A binder for the exposed face of a leucine-rich repeat domain must grip a broad surface on which aromatic rings, polar amides and charges of both signs lie side by side. Each polar group it covers gives up water and needs a partner in return. The target here is a leucine-rich repeat domain-containing protein from Archaea, and the binder is an 88-residue minibinder.

Target sequence: MELVTYRGEQISKQEAYALWKIEEQINEVPEFIIEGHQVVRLNLANASLHDLKLLTPLTHLKKLHLRYTAVDDLSPLTPLTNLQELHLGGTSVSDISPLRELKQLRYLGLRYTYVSDVAPLKDLPHLELVDLVGTMVPKRDAKLDELRSKGVEVII

Starting binder sequence: MLIREKLPEGRTLTLKRTRNADGETLFVLNLRRRGDWDDRLSNDPSSSSKQVSALTREGVEELAAKHFPDLDEAARAAVRRVIAEARR

Computed backbone of the complex, before any changes:
Amino acid sequence: MELVTYRGEQISKQEAYALWKIEEQINEVPEFIIEGHQVVRLNLANASLHDLKLLTPLTHLKKLHLRYTAVDDLSPLTPLTNLQELHLGGTSVSDISPLRELKQLRYLGLRYTYVSDVAPLKDLPHLELVDLVGTMVPKRDAKLDELRSKGVEVII
Amino acid sequence: MLIREKLPEGRTLTLKRTRNADGETLFVLNLRRRGDWDDRLSNDPSSSSKQVSALTREGVEELAAKHFPDLDEAARAAVRRVIAEARR
Repeated sequence: MELVTYRGEQISKQEAYALWKIEEQINEVPEFIIEGHQVVRLNLANASLHDLKLLTPLTHLKKLHLRYTAVDDLSPLTPLTNLQELHLGGTSVSDISPLRELKQLRYLGLRYTYVSDVAPLKDLPHLELVDLVGTMVPKRDAKLDELRSKGVEVII
Repeated sequence: MLIREKLPEGRTLTLKRTRNADGETLFVLNLRRRGDWDDRLSNDPSSSSKQVSALTREGVEELAAKHFPDLDEAARAAVRRVIAEARR
């Protein structure tokens, strides 16, 4: 694994380049945590981020914070199959169908988004909590009862 | 609509206009400090970034004054500025 230095940290070359591109878009140093020279946690909350394609090289991410960014298209997240926590509150997200691929998800924050259909979550085997406060999901949606029956805590 | 303003000490104030399942317009105000990660791991949802929501801009301002700890003058001025910008 070829290593380079990014902001004082030794990181795999591919992931360091991704962080540089993210820094260029948001005009600030992204907050991140590494394990084994790979980015495992990335915090872009409240950043001027709009293009999730920049994140596609960060395939070791376990936790991703995107609250209060302008993101809406989640399709670039599909290769990030190690994600366990995803925080999308306050974004413009409505279509969560790409999340069907993220089988490791344990926590999903969607508060204050335009999400109205939680069907993609039904097949996530490790999901423990979904936060739907202030979304467009009806509180009496039958899919919520299905999630609860599988042990998912639904905050709505 | 998303209005963002940077504040001293690594803080960012964000105002979002959104809608709920009842079709009501919501204004959501969030204040975050750099270095604050999601509180999910700590199980203390009040200890990370703070947010309030209301049906009016004035309601959001009132709730922020009550519920955002350590709201200094720079943050209060920023709240007024982002609310004024949202009126357009």

All structures and outcomes described here are computed, so the effects on binding, however reasonable, remain unmeasured predictions.

In the starting model, the binder's strands lie across the target's Asn46, Tyr68 and Tyr112, while the loop after its third strand runs past the target's Glu31, Asn43 and Arg67. Each variant is made from the current lead, initially the starting design, and compared with it. Mutated positions always belong to the binder.

Arginine in place of Leu41 is predicted to be neutral. This loop leucine has no steady contact with the target, and the arginine only grazes the target's Glu153. A charge so loosely paired probably adds little, and the mutation is not kept.

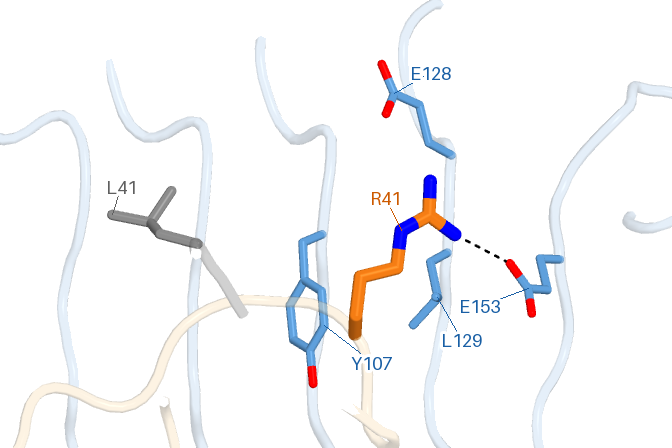
Arginine in place of Leu41 near the target's Tyr107, Glu128, Leu129 and Glu153, with the old side chain gray, the new one orange and target residues blue. These views use one predicted model apiece and draw its polar contacts as dashes; only those that persist from model to model count as bonds in the text.

With phenylalanine in place of Arg4, predicted affinity decreases. From the first strand, the arginine hydrogen-bonds to the target backbone at Asn46 and Ala47 and rests against the target's Ser48. The ring merely brushes that serine, suggesting a poor fit to this polar loop. A new contact between binder Thr18 and target Tyr114 does not compensate.

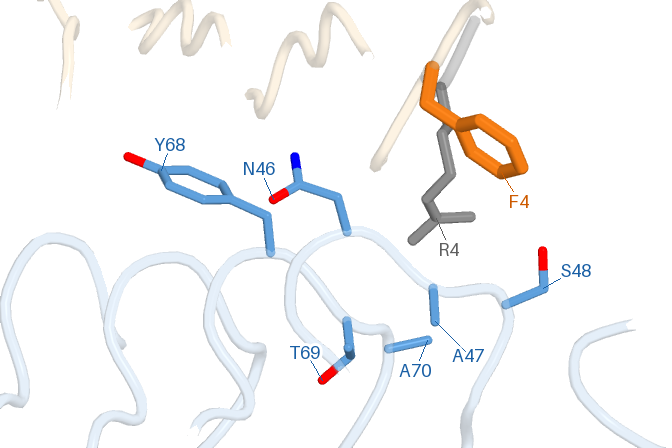
Phenylalanine in place of Arg4, beside the target's Asn46, Ala47 and Ser48.

Leucine in place of Arg4, together with tyrosine in place of Asp36, is predicted to impair binding. The leucine lies against target Asn46 without arginine's hydrogen bonds, while loop position 36 keeps its backbone bond to target Asn43. Binder Thr14 also loses its hydrogen bond to Asn46, although binder Arg19 gains contact with target Met136. Neither mutation can be blamed individually.

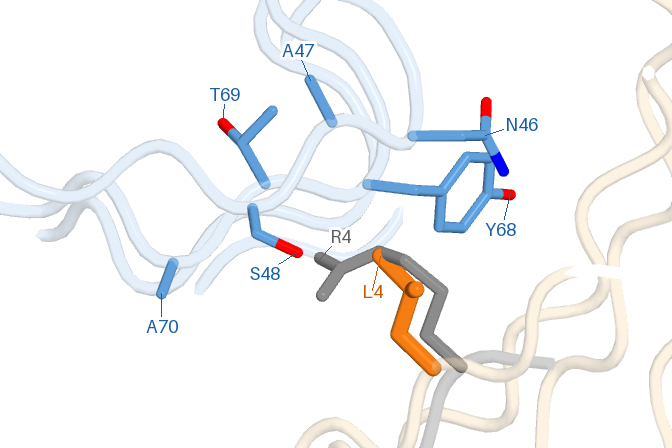
Leucine in place of Arg4, with the target's Asn46, Ala47 and Tyr68.

Tyrosine in place of Trp37 is expected to reduce affinity. This loop tryptophan nestles among the target's Glu31, Phe32, Ile33, Arg41, Leu42, Asn43 and His65. Tyrosine no longer reaches Leu42 or His65, and binder Gln51 loses its hydrogen bond to target Arg67. The smaller ring apparently leaves the site incompletely filled.

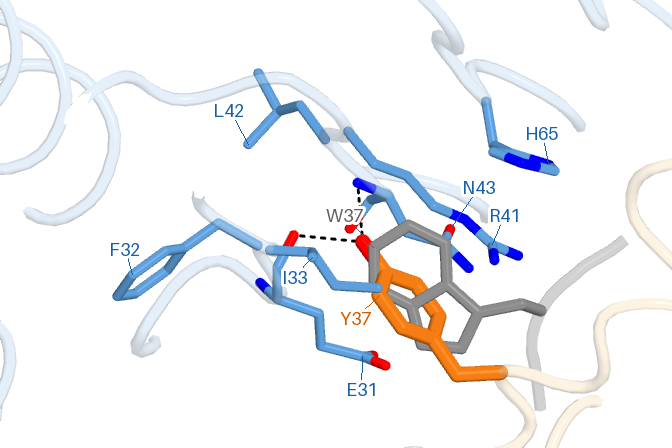
Tyrosine in place of Trp37, among target residues including Phe32, Ile33, Leu42 and His65.

Methionine in place of Arg4 leaves predicted affinity essentially unchanged. Arginine's hydrogen bonds disappear, but the flexible chain settles against the target's Asn46 and Ala47, and binder Leu41 gains contact with target Glu85. Those bonds thus seem dispensable when other contacts take over. The current lead retains arginine.

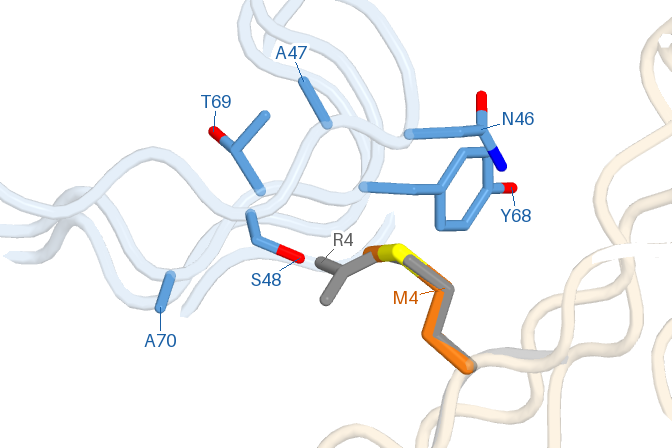
Methionine in place of Arg4, alongside the target's Asn46, Ala47 and Ser48.

With glutamate in place of Arg4, predicted binding is much weaker. The carboxylate cannot donate hydrogen bonds to backbone carbonyls, and it makes only glancing contact with the target's Asn46 and Ser48. Since methionine is tolerated, a likely cause is the negative charge, poorly suited to the oxygens that arginine engages.

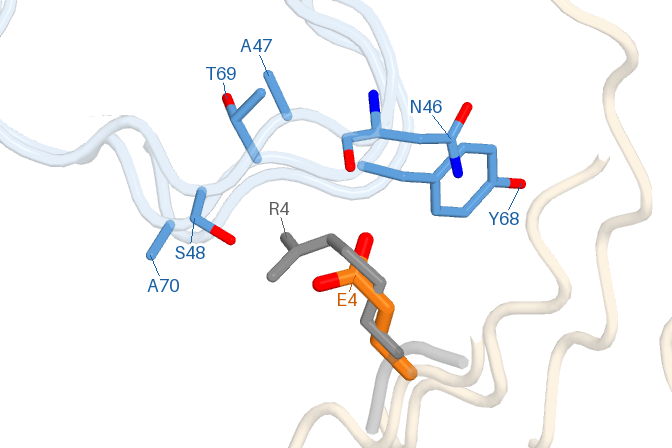
Glutamate in place of Arg4, near the target's Asn46 and Ser48.

The combination of glutamine in place of Arg32 and glycine in place of Ser48 is predicted to be deleterious. On the third strand, Arg32 forms a salt bridge with target Glu31, hydrogen-bonds to Asn43 and lies against Ala45 and Asn46. Glutamine engages only Asn46, and binder Lys16 gains a hydrogen bond to target Tyr114. Binder position 48 has no steady contact either way, so the lost salt bridge is the more visible explanation, though glycine could also loosen its loop.

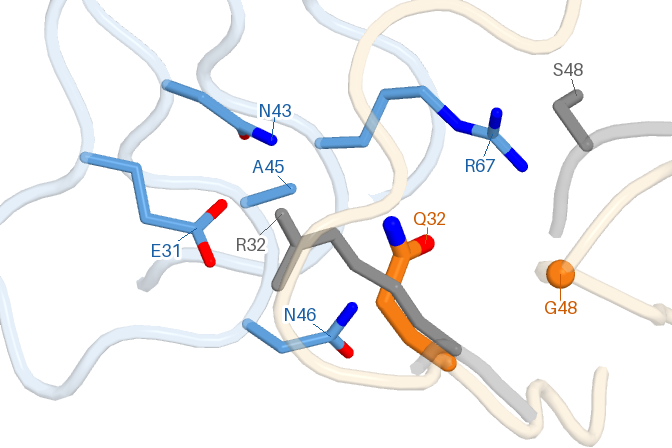
Glutamine in place of Arg32 and glycine in place of Ser48, with the target's Glu31, Asn43, Asn46 and Arg67.

Methionine in place of both Thr14 and Arg34 is predicted to impair binding severely. In the current lead, Thr14 on the second strand hydrogen-bonds to target Asn46 and touches Tyr68, while the loop residue Arg34 pairs with the target's Glu28 and Glu31 and bonds to the Val29 backbone. Methionine cannot supply these polar interactions, but the variant has no reliable modelled placement, and the two effects cannot be separated.

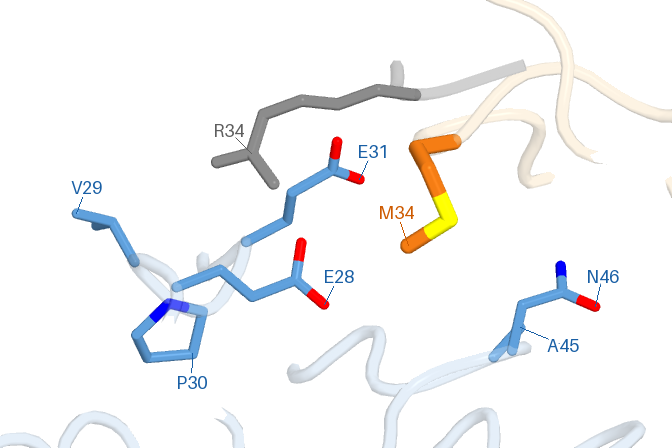
Methionine in place of Arg34, with the target's Glu28, Val29 and Glu31.

Isoleucine in place of Arg4, paired with glycine in place of Arg19, is predicted to be neutral. Isoleucine gives up the hydrogen bonds and only skims the target loop around Asn46, while binder Leu2 gains contact with target Ala70. Position 19, on the second strand, remains marginal to the interface. The contacts do not explain why this pair is tolerated when phenylalanine at position 4 is not. Neither mutation is retained.

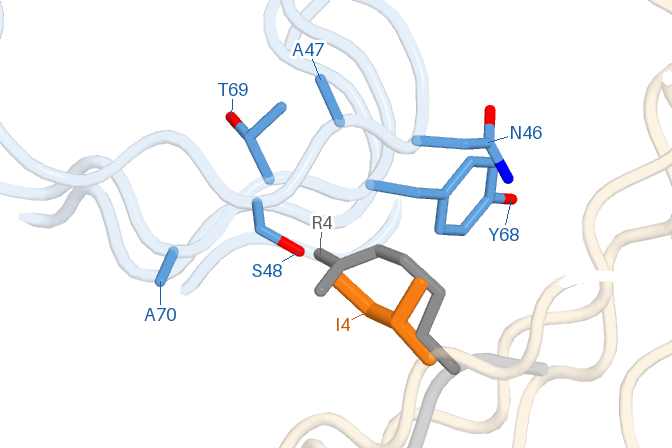
Isoleucine in place of Arg4, near the target's Asn46, Ala47, Ser48 and Tyr68.

With alanine in place of Val28 and tyrosine in place of Trp37, predicted affinity decreases sharply, and no trustworthy complex emerges. Val28, on the third strand, normally sits against the target's Tyr68 and Tyr112. Because the tyrosine mutation alone is less damaging, shrinking the valine probably adds to the loss by withdrawing nonpolar surface from these rings.

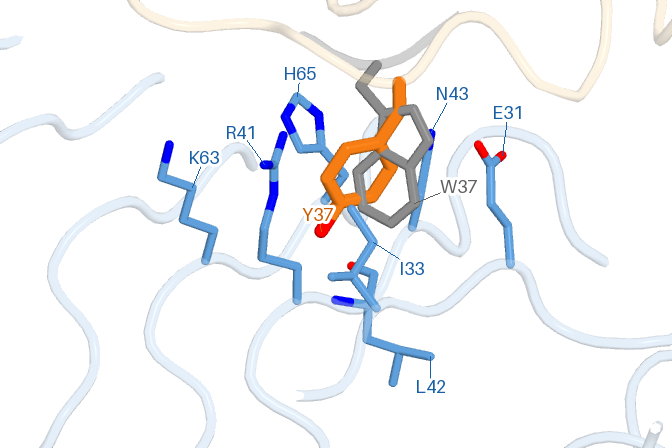
Tyrosine in place of Trp37, with the target's Ile33, Arg41, Leu42 and His65.

Asparagine in place of Arg32, with proline in place of Asp36, is expected to reduce affinity greatly. The model cannot place this binder with confidence, so any explanation rests on the old contacts. Asparagine lacks the charge to pair with target Glu31, and proline, rigid and without an amide hydrogen, may disrupt the backbone bond to target Asn43. Either or both could be responsible.

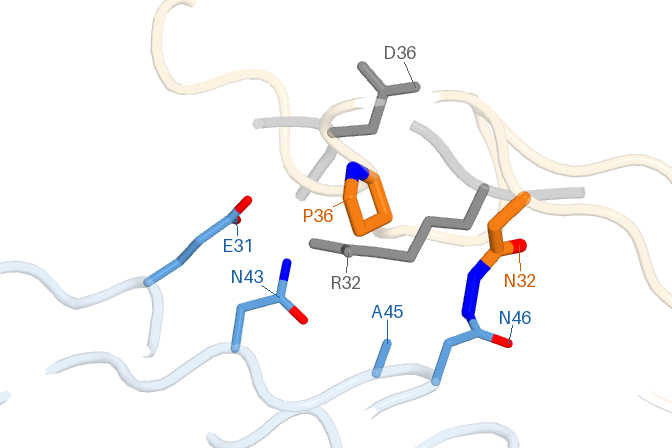
Asparagine in place of Arg32 and proline in place of Asp36, with the target's Glu31, Asn43, Ala45 and Asn46.

Aspartate in place of Thr14 is predicted to be strongly deleterious. Like threonine, it hydrogen-bonds to target Asn46 and touches Tyr68, so the contacts alone do not account for the result. Burying a charge may be costly here, and aspartate generally suits a strand less well than the beta-branched threonine.

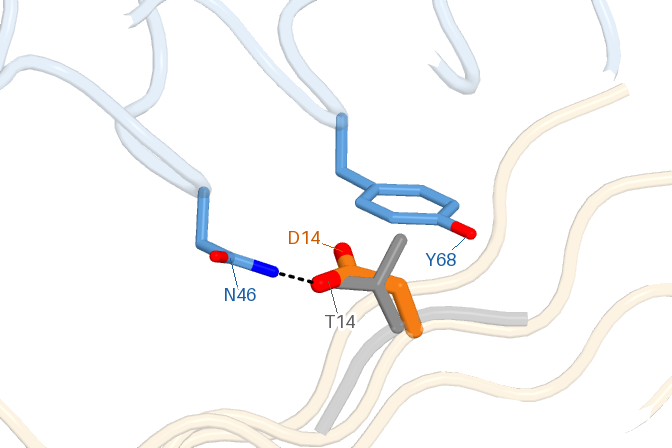
Aspartate in place of Thr14, beside the target's Asn46 and Tyr68.

Predicted binding is weaker with lysine in place of Arg4 and glutamate in place of Arg40. Lysine preserves the bonds to the target backbone at Asn46 and Ala47, though not the contact with target Ser48. Loop position 40, which previously just grazes target His87, now brings a negative charge close to target Asp131, and binder Asp38 loses its salt bridge to target Arg67. Repulsion is a plausible cause, but it is not isolated.

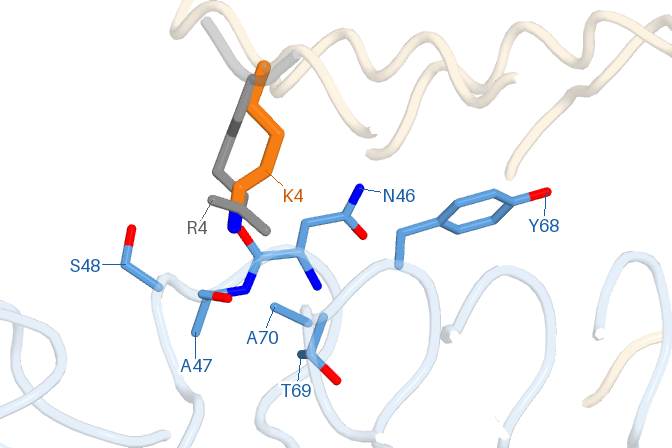
Lysine in place of Arg4, near the target's Asn46, Ala47 and Ser48.

Methionine in place of Asp36 has no appreciable effect on predicted binding. The hydrogen bond to target Asn43 comes from the binder's backbone and survives, which may explain the tolerance. Binder Arg40 and Leu41 gain backbone bonds to target Glu85 without evident benefit, and the current lead stands.

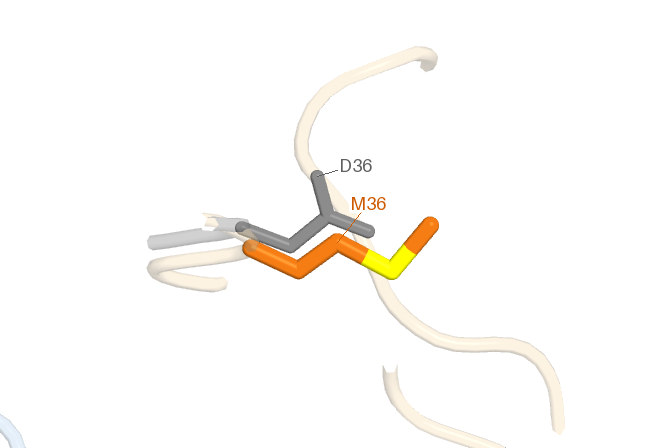
Methionine in place of Asp36, with no target residue near enough to be drawn.

For glutamine in place of Thr14, predicted affinity decreases markedly. The longer side chain still touches the target's Asn46 and Tyr68, and now hydrogen-bonds to the backbone of both, so missing contacts are not the explanation. Taken with the aspartate result, this suggests that the position depends on threonine's compact, branched shape.

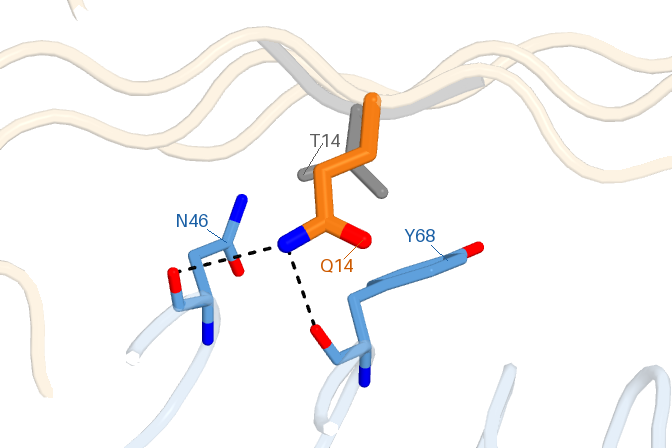
Glutamine in place of Thr14, beside the target's Asn46 and Tyr68.

Tyrosine in place of Lys16 is predicted to impair binding. From the second strand, lysine lies against target Gly90 and hydrogen-bonds to the Thr91 backbone. Tyrosine keeps these interactions and extends to the target's Tyr68 and Tyr112. The wider contact does not explain the loss, which may reflect crowding or removal of the positive charge.

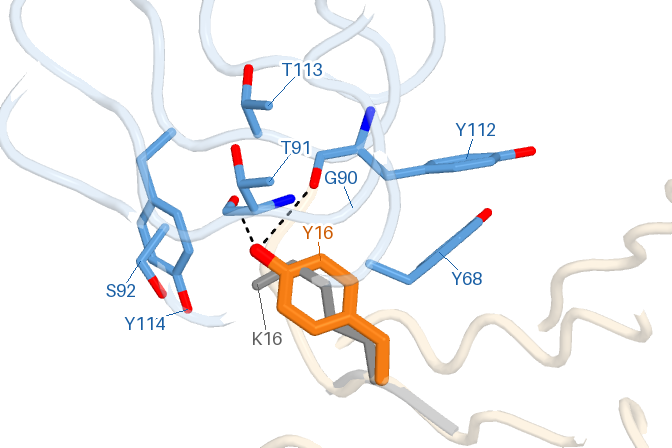
Tyrosine in place of Lys16, among the target's Tyr68, Gly90, Thr91 and Tyr112.

Glutamate in place of Gln51 is predicted to improve binding. On the fourth strand, glutamine hydrogen-bonds to the target's Arg67 and Tyr68. Glutamate keeps the bond to Tyr68 and forms salt bridges with both Arg67 and Arg111, probably because it brings a complementary charge with almost no change in shape. This variant becomes the current lead.

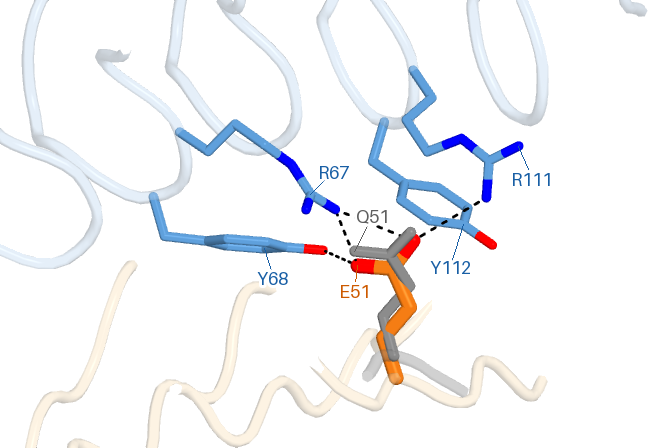
Glutamate in place of Gln51, with the target's Arg67, Tyr68, Arg111 and Tyr112.

With glutamate in place of Asp39 and isoleucine in place of Ser42, predicted affinity increases over the current lead. The loop aspartate pairs with the target's Arg41 and Lys63 but lies near the like-charged Glu85. The longer glutamate instead hydrogen-bonds to the target's His65 and His87 and forms a salt bridge with Arg67, which binder Asp38 relinquishes. Isoleucine just brushes Arg67, where serine has no steady contact. Relief of repulsion and the new bonds may explain the gain, though neither mutation is tested alone. Both are carried forward.

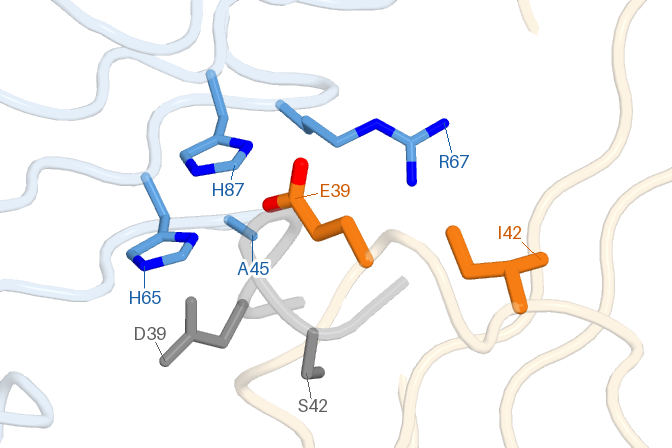
Glutamate in place of Asp39 and isoleucine in place of Ser42, with the target's Ala45, His65, Arg67 and His87.

The best design overall therefore carries Glu39, Ile42 and Glu51. Its interface is modelled with confidence, and its predicted binding is stronger than that of the starting design.

Final binder sequence: MLIREKLPEGRTLTLKRTRNADGETLFVLNLRRRGDWDERLINDPSSSSKEVSALTREGVEELAAKHFPDLDEAARAAVRRVIAEARR

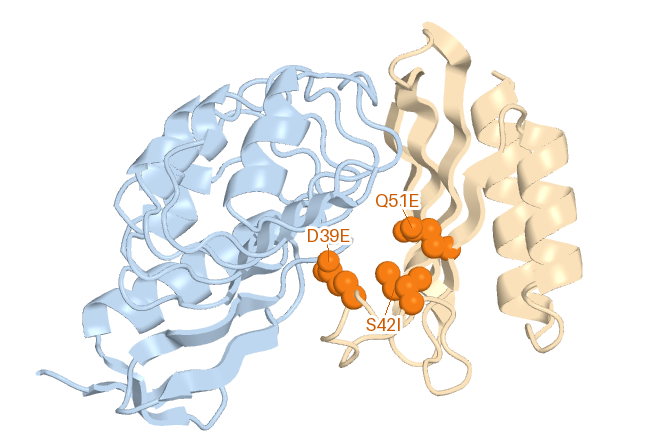
The whole final complex, with the target pale blue, the binder pale orange and the side chains that differ from the start as orange spheres.

The predictions favor a binder that matches this target's charges locally. Glutamate at binder position 51 suits the target's Arg67 and Arg111, and glutamate at 39, tested only alongside Ile42, suits Arg67, His65 and His87. Arginines at 32 and 34 face the acidic patch of Glu28 and Glu31, and Arg40 pairs with Glu85 in the final model, although the support for these arginines comes from paired mutations.

Shape appears equally important. The predictions favor tryptophan at binder position 37, threonine at 14 against the target's Asn46 and Tyr68, valine at 28 against Tyr68 and Tyr112, and lysine over tyrosine at 16. Position 4 accepts arginine or methionine, and position 36 tolerates methionine with its backbone bond intact. They argue against glutamate or phenylalanine at 4, aspartate or glutamine at 14, a smaller ring at 37, and probably an acid at 40 or proline at 36. Added contacts alone are no assurance of stronger predicted binding.